A tyrosine, next to a phenylalanine and an isoleucine on a β-strand, marks the binding site on ATP synthase F1 subunit epsilon from Mycoplasmatota. The binder is a nanobody, numbered sequentially along its chain. All structures and binding effects here are computed rather than measured, and may be mistaken.

Target: MLTKNTTHLKITVPNGIFYEGDVEIVTLKTPSGYIGIQKGRSPLFSSIEIGVLTIGHSTDDNHIKCYIGGGLVYVEKDKVNIITDDIINIDNIDISRAQKDKENIEMVLSNNKDTIDILKLETKLKKTLYRIQSYNLYKKQ

Starting nanobody: EVQLVESGGGLVQTGDSLRLSCAASGSISRISQMAWFRQAPGKQRELVARVFGGNNTNYADFAKVRFTISRDTAKQTVYLQMSSLRPEDTAVYYCAVYPSGDRYWGQGTQVTVSS

Here is the predicted structure of the unmutated complex.
Amino acid sequence: MLTKNTTHLKITVPNGIFYEGDVEIVTLKTPSGYIGIQKGRSPLFSSIEIGVLTIGHSTDDNHIKCYIGGGLVYVEKDKVNIITDDIINIDNIDISRAQKDKENIEMVLSNNKDTIDILKLETKLKKTLYRIQSYNLYKKQ
Amino acid sequence: EVQLVESGGGLVQTGDSLRLSCAASGSISRISQMAWFRQAPGKQRELVARVFGGNNTNYADFAKVRFTISRDTAKQTVYLQMSSLRPEDTAVYYCAVYPSGDRYWGQGTQVTVSS
Repeated sequence: MLTKNTTHLKITVPNGIFYEGDVEIVTLKTPSGYIGIQKGRSPLFSSIEIGVLTIGHSTDDNHIKCYIGGGLVYVEKDKVNIITDDIINIDNIDISRAQKDKENIEMVLSNNKDTIDILKLETKLKKTLYRIQSYNLYKKQ
Repeated sequence: EVQLVESGGGLVQTGDSLRLSCAASGSISRISQMAWFRQAPGKQRELVARVFGGNNTNYADFAKVRFTISRDTAKQTVYLQMSSLRPEDTAVYYCAVYPSGDRYWGQGTQVTVSS
């Protein structure tokens, strides 16, 4: 038997399924740092930190790198379930729009210091900066 | 075992359109990615487009405007609609699927665009 060791990954977003399929590994950032989830991983329930989610081994030409801005991961014996409202394949990031969004958020923060709005805007800025950083580091040429 | 059946290639003239299709069958239960590649004579095989998850797509730069990838998940079939074909698009077009991380290839279908 030459069947590869895989786990079933399902990534759900508000408008449906972002990804579903059998994968050898999925890598994502938790509060404890980056982890790789493979077949046979102990049960886990965790939040997902802003970062890069990688589907498959980074050395495989079919791997998919995504920016993910948060979410929840639930790992079962042979299943990995991820729920998020902020995920995009890095190759599909519109870098010009992301840079414009950064500039707009920075302008609003410098001009208006309403306490309630500041926390929301700082979170948006952190996500935008990470999206830009992820694109610059991992965009396939 | 996975079997891929490609169709839709042929000889056409500059400016014409073609629609390629590739049906996957066999012992595959779930296909996570489906893709089209092409190989022109003397060149390396290159990605044209892929589709994964729901409706997520990636296109090579040369394909972004003129080609459209789509799939019918229930039939495990991927399509490539090619418009405004040019002689540079002459190549063998290969279907690829990724059921478990490994890539499976079809035998290819020839597309020839004459001037």

Initially, the binder's Phe52 rests against the target's Phe18, Tyr19, Ile64 and Asn89, while CDR3 reaches the target's Lys4, Asp61 and Asn62. All edits are to the binder, and each mutant is built on and compared with the incumbent, the best design so far.

In silico, Asn58Ser should raise affinity. This CDR2 position trades hydrogen bonds to the target's Asn89 and Asn92 for packing on Asp91. The shorter side chain may let the binder settle differently: its Ser32 and Gln33 gain hydrogen bonds to the target's Asp22 backbone and Tyr19, respectively, although Gly54 loses its backbone bond and Asp102 its salt bridge. The mutant becomes the incumbent.

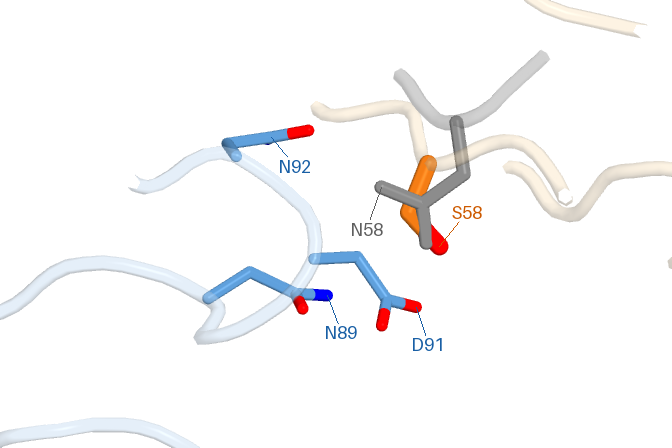
Asn58Ser beside the target's Asn89, Asp91 and Asn92, with the old side chain gray, the new one orange and target residues blue. Throughout, dashed lines are the polar contacts of just the one model drawn; the text follows the consensus of the predictions, so the two can differ.

Following Ser32Phe, predicted binding is sharply reduced, with no reliable pose. The CDR1 serine hydrogen-bonds to the target's Tyr19 and Asp22 backbone and lies against Gly21. Phenylalanine lacks the hydroxyl and is probably too bulky here.

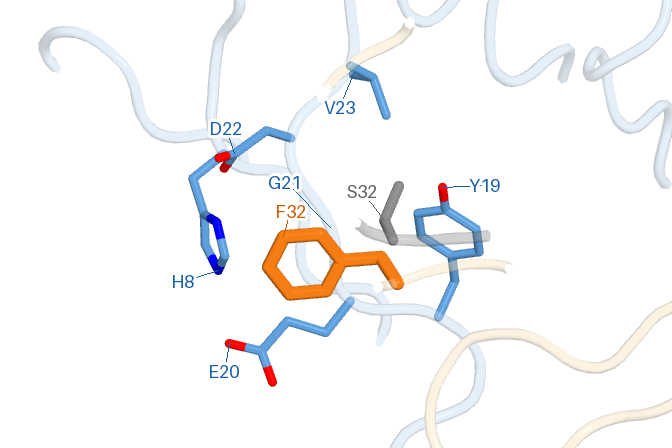
Ser32Phe near the target's Tyr19, Gly21 and Asp22.

Once Arg103Leu is made, the modelled grip is far looser and the binder's placement uncertain. This CDR3 arginine forms salt bridges with the target's Asp60 and Asp61, an acidic loop to which leucine offers no countercharge.

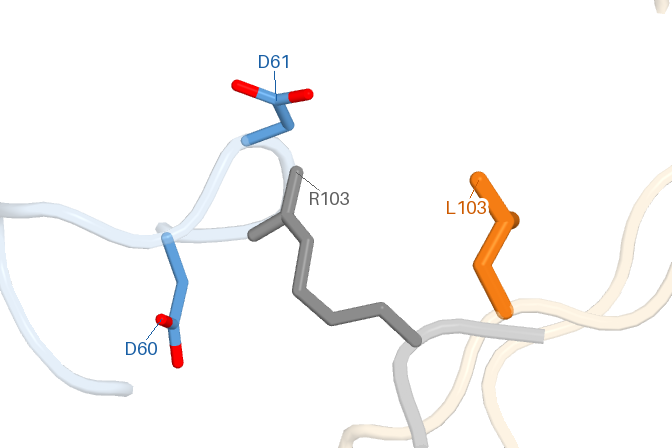
Arg103Leu beside the target's Asp60 and Asp61.

With Ile31Tyr/Phe52Trp/Asp102Ser, predicted engagement intensifies. In CDR1, Tyr31 packs on the target's Ile17 and Glu20, where isoleucine had no steady contact. In CDR2, Trp52 keeps the phenylalanine's packing and adds a hydrogen bond to the target's Phe18 backbone, plausibly through its indole NH. CDR3 position 102 has no lasting contact before or after. The pose shifts, restoring the binder's Gly54 backbone bond but parting Arg30 from the target's Asp22 and Ser32 from its Tyr19. No single edit can take the credit, and all three are carried forward.

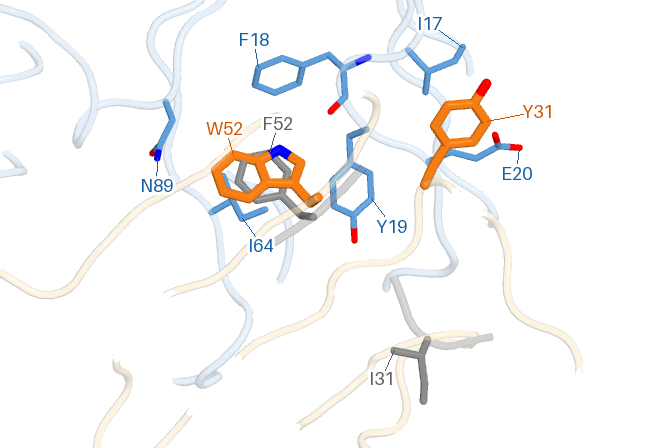
Phe52Trp and Ile31Tyr among the target's Ile17 to Glu20, Ile64 and Asn89.

Taken alone, Gly101Lys is expected to bind far less tightly, and no dependable complex emerges. The CDR3 glycine only grazes the target's Lys4 and Asp22. Lysine might crowd the gap, repel Lys4 or strain the loop, but the contacts do not say which.

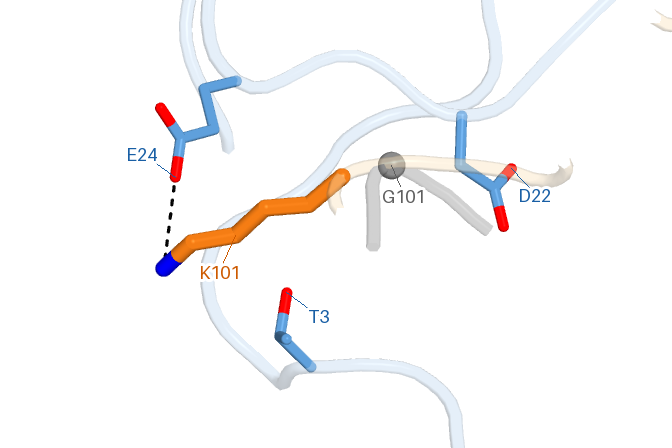
Gly101Lys near the target's Thr3, Asp22 and Glu24.

Trp52Met brings a large predicted loss, leaving the pose unresolved. Methionine is hydrophobic but flexible, and presumably replaces neither the flat ring against the target's Phe18, Tyr19, Ile64 and Asn89 nor the hydrogen bond.

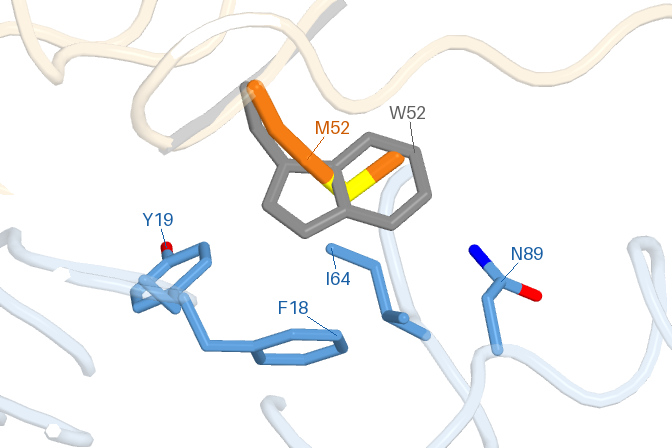
Trp52Met among the target's Phe18, Tyr19, Ile64 and Asn89.

In silico, Tyr31Phe should lower affinity. The ring still packs on the target's Ile17 and Glu20, but the binder's Gln33 and Arg103 lose packing on the target's Asn62 and Asp61. The hydroxyl seems useful, though no hydrogen bond explains why.

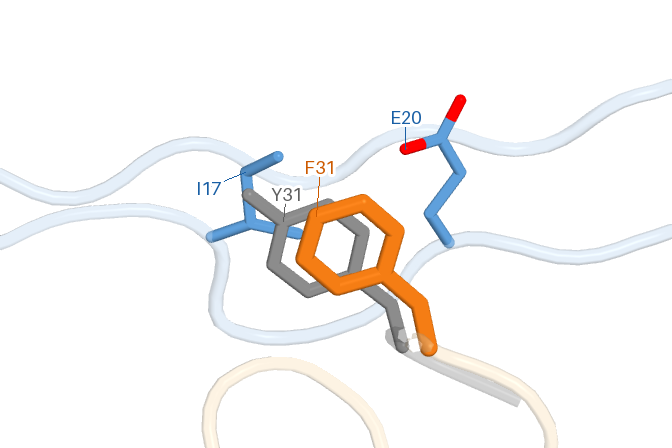
Tyr31Phe beside the target's Ile17 and Glu20.

Following Tyr31His, computed binding is reduced. Histidine retains the packing and even adds a hydrogen bond to the target's Glu20. Its smaller, more polar ring may cover Ile17 less well, so an extra bond need not mean a better design.

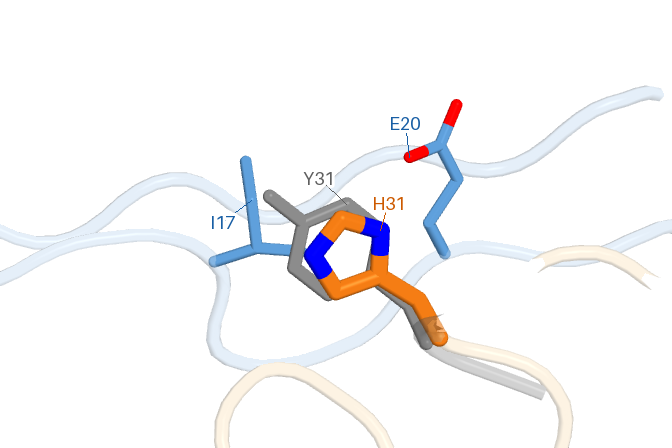
Tyr31His beside the target's Ile17 and Glu20.

Once Asn56Arg/Thr57Phe/Ser100Thr is made, the predicted grip is much looser, without a trustworthy pose. In the incumbent's CDR2, Asn56 packs on the target's Phe18 and bonds to its backbone, while the Thr57 backbone bonds to the target's Asn92. Ser100 in CDR3 just brushes the target's Thr6 and Asp22. Bulkier residues may disturb CDR2, but the edits cannot be separated.

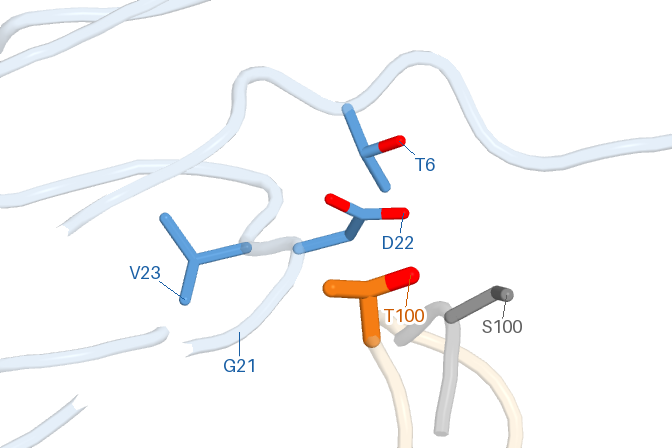
Ser100Thr near the target's Thr6, Gly21, Asp22 and Val23, with the mutant laid onto the earlier pose.

The Tyr31Pro mutant's modelled engagement fades greatly. Proline has no steady contact where tyrosine met the target's Ile17 and Glu20, and the binder's Gln33 and Arg103 again lose packing. Besides removing the aromatic ring, proline may distort CDR1.

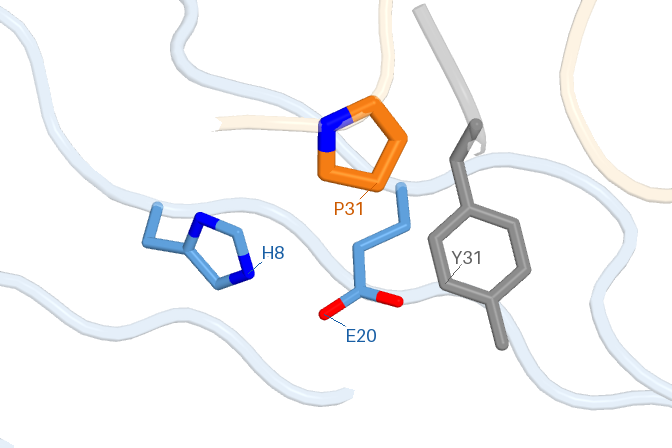
Tyr31Pro near the target's His8 and Glu20, with the old binder laid onto the new pose.

Taken alone, Arg50Phe is predicted to bind far less tightly and cannot be placed with confidence. This CDR2 arginine hydrogen-bonds to the target's His63 backbone, which a phenyl ring cannot do.

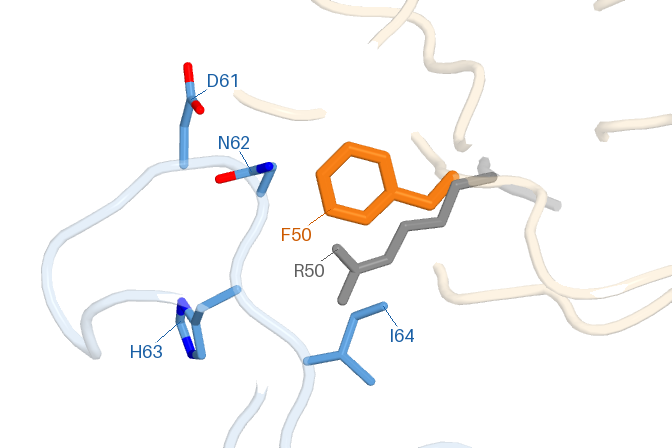
Arg50Phe beside the target's Asp61 to Ile64.

For Tyr31Ile/Tyr98His/Ser100Thr, the computed consequence is a large loss and an unsettled pose. The edits remove the ring from the target's Ile17 and Glu20, shrink the CDR3 ring lying on its Asn62, and add a methyl near its Thr6 and Asp22. Ser100Thr also features in the previous triple mutant, but neither isolates it.

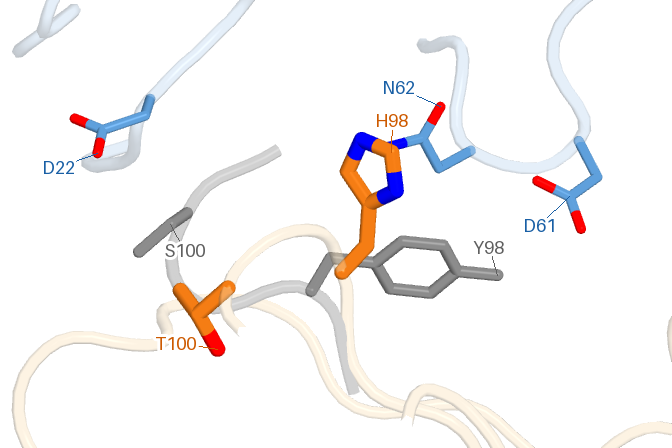
Tyr98His and Ser100Thr near the target's Asp22, Asp61 and Asn62, with the mutant laid onto the earlier pose.

In silico, Trp52Val should lower affinity severely, and no convincing complex forms. Valine is probably too short to span the target's Phe18, Tyr19, Ile64 and Asn89. As with methionine, hydrophobicity alone appears insufficient.

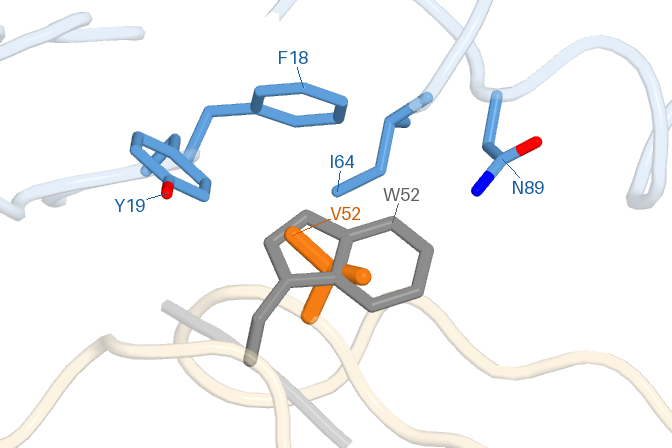
Trp52Val among the target's Phe18, Tyr19, Ile64 and Asn89.

Following Arg103Tyr, predicted binding is greatly reduced and the pose indeterminate. Arginine both packs on the target's Asp61 and pairs with its charge. Tyrosine, like leucine, is neutral, which suggests that the salt bridge matters.

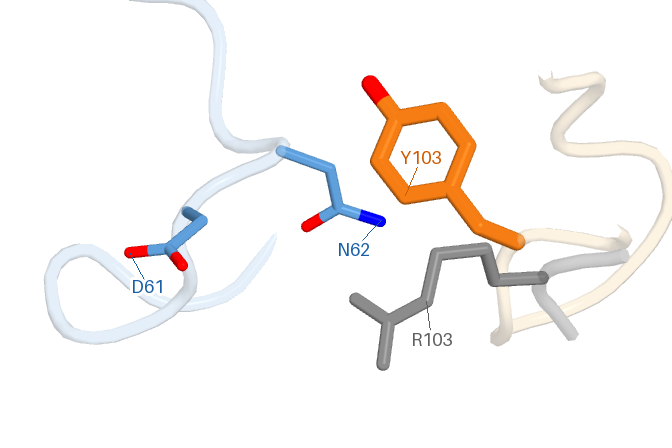
Arg103Tyr beside the target's Asp61 and Asn62.

Once Arg50Tyr is made, the expected grip is far weaker, with no secure placement. Tyrosine can donate a hydrogen bond, but its rigid ring may not reach the target's His63 backbone as the flexible arginine does.

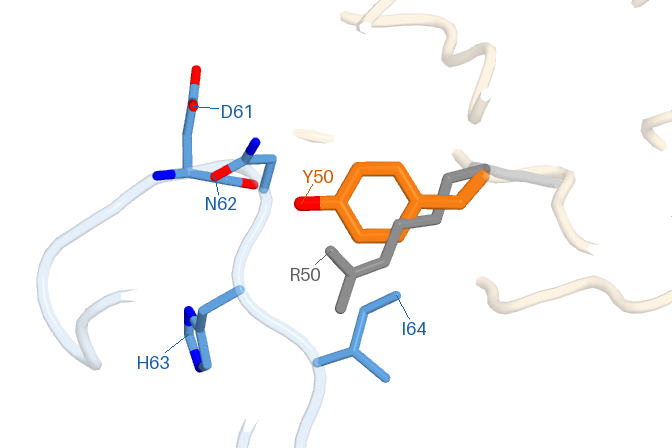
Arg50Tyr beside the target's Asp61 to Ile64, with the mutant laid onto the earlier pose.

With Gly54Ser, predicted engagement strengthens. This CDR2 position keeps its backbone hydrogen bond with the target's Ile17, and the hydroxyl adds another to the same residue's backbone. That apparently outweighs the packing lost by the binder's Tyr31 on the target's Glu20 and by Trp52 on its Phe18. The mutant becomes the incumbent.

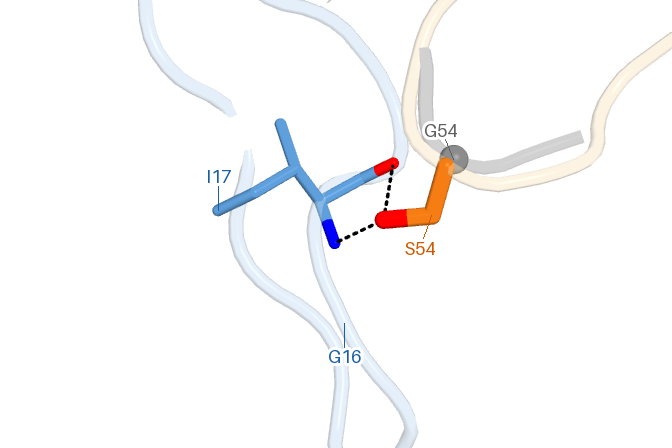
Gly54Ser beside the target's Gly16 and Ile17.

Taken alone, Tyr31Asp is computed to bind far less tightly, with no credible pose. The ring on the target's Ile17 gives way to a short carboxylate, probably a poor partner for that hydrophobic side chain and for the nearby Glu20.

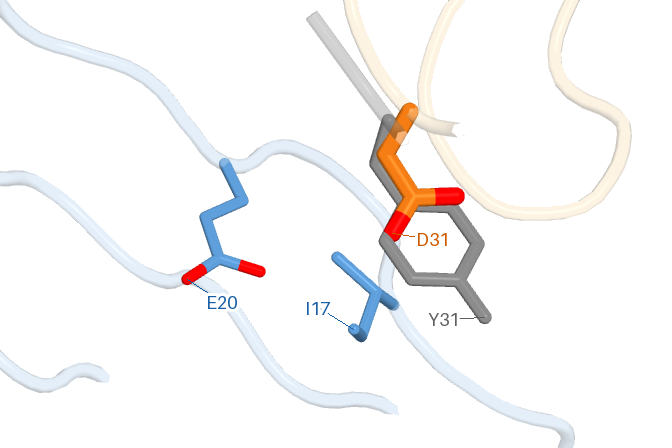
Tyr31Asp beside the target's Ile17 and Glu20.

Gly53Leu produces a large predicted loss and leaves the complex ill-defined. The CDR2 glycine skims the target's Ile17, Phe18 and Tyr19. Although these are hydrophobic, leucine may find no room, or may upset the turn between the binder's Trp52 and Ser54.

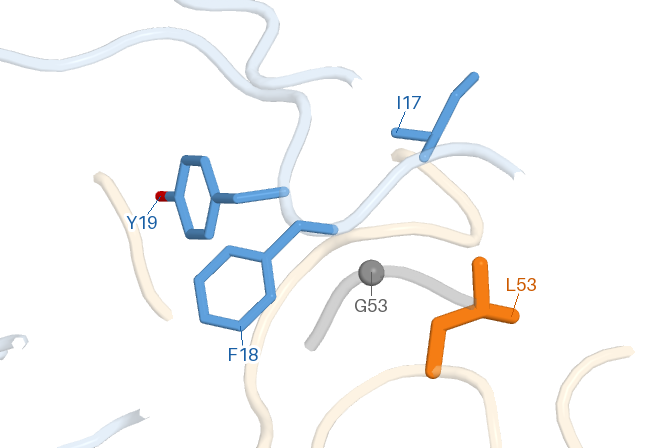
Gly53Leu beside the target's Ile17, Phe18 and Tyr19.

The best design overall carries Ile31Tyr/Phe52Trp/Gly54Ser/Asn58Ser/Asp102Ser. It is predicted to bind far better than the starting nanobody, with moderate confidence in its interface.

Final nanobody: EVQLVESGGGLVQTGDSLRLSCAASGSISRYSQMAWFRQAPGKQRELVARVWGSNNTSYADFAKVRFTISRDTAKQTVYLQMSSLRPEDTAVYYCAVYPSGSRYWGQGTQVTVSS

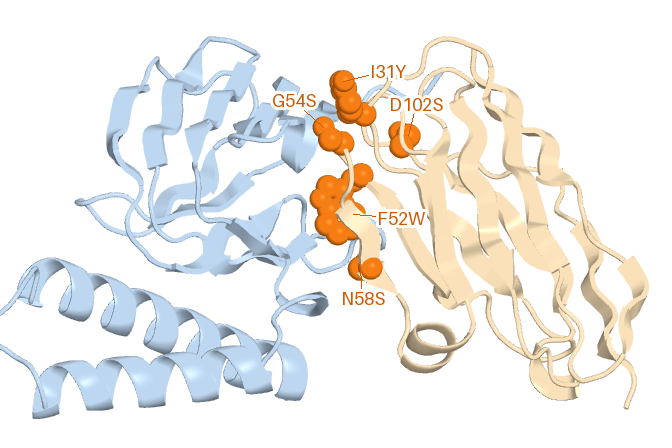
The final complex, with the target pale blue, the binder pale orange and side chains that differ from the start as orange spheres.

The predictions favor a binder that holds both the target's Ile17–Tyr19 strand and its Asp61–His63 loop. At the strand, they favor a large aromatic at binder position 52, with tryptophan covering the target's Tyr19, Ile64 and Asn89 and bonding to its Phe18 backbone. Tyrosine at 31 lies on the target's Ile17 and outperforms phenylalanine and histidine, while serine at 54 bonds to the Ile17 backbone. Serine is also preferred to asparagine at 58.

At the loop, they favor binder arginines at 50, for backbone hydrogen bonds, and 103, for a salt bridge to the target's Asp61. The binder's Gln33 and Tyr98 add contacts there, though neither is tested alone. The changes to avoid are aliphatic residues at 52, proline or aspartate at 31, ring or hydrophobic replacements for either arginine, and bulky side chains at Ser32, Gly53 and Gly101, where a small contact does not imply spare room.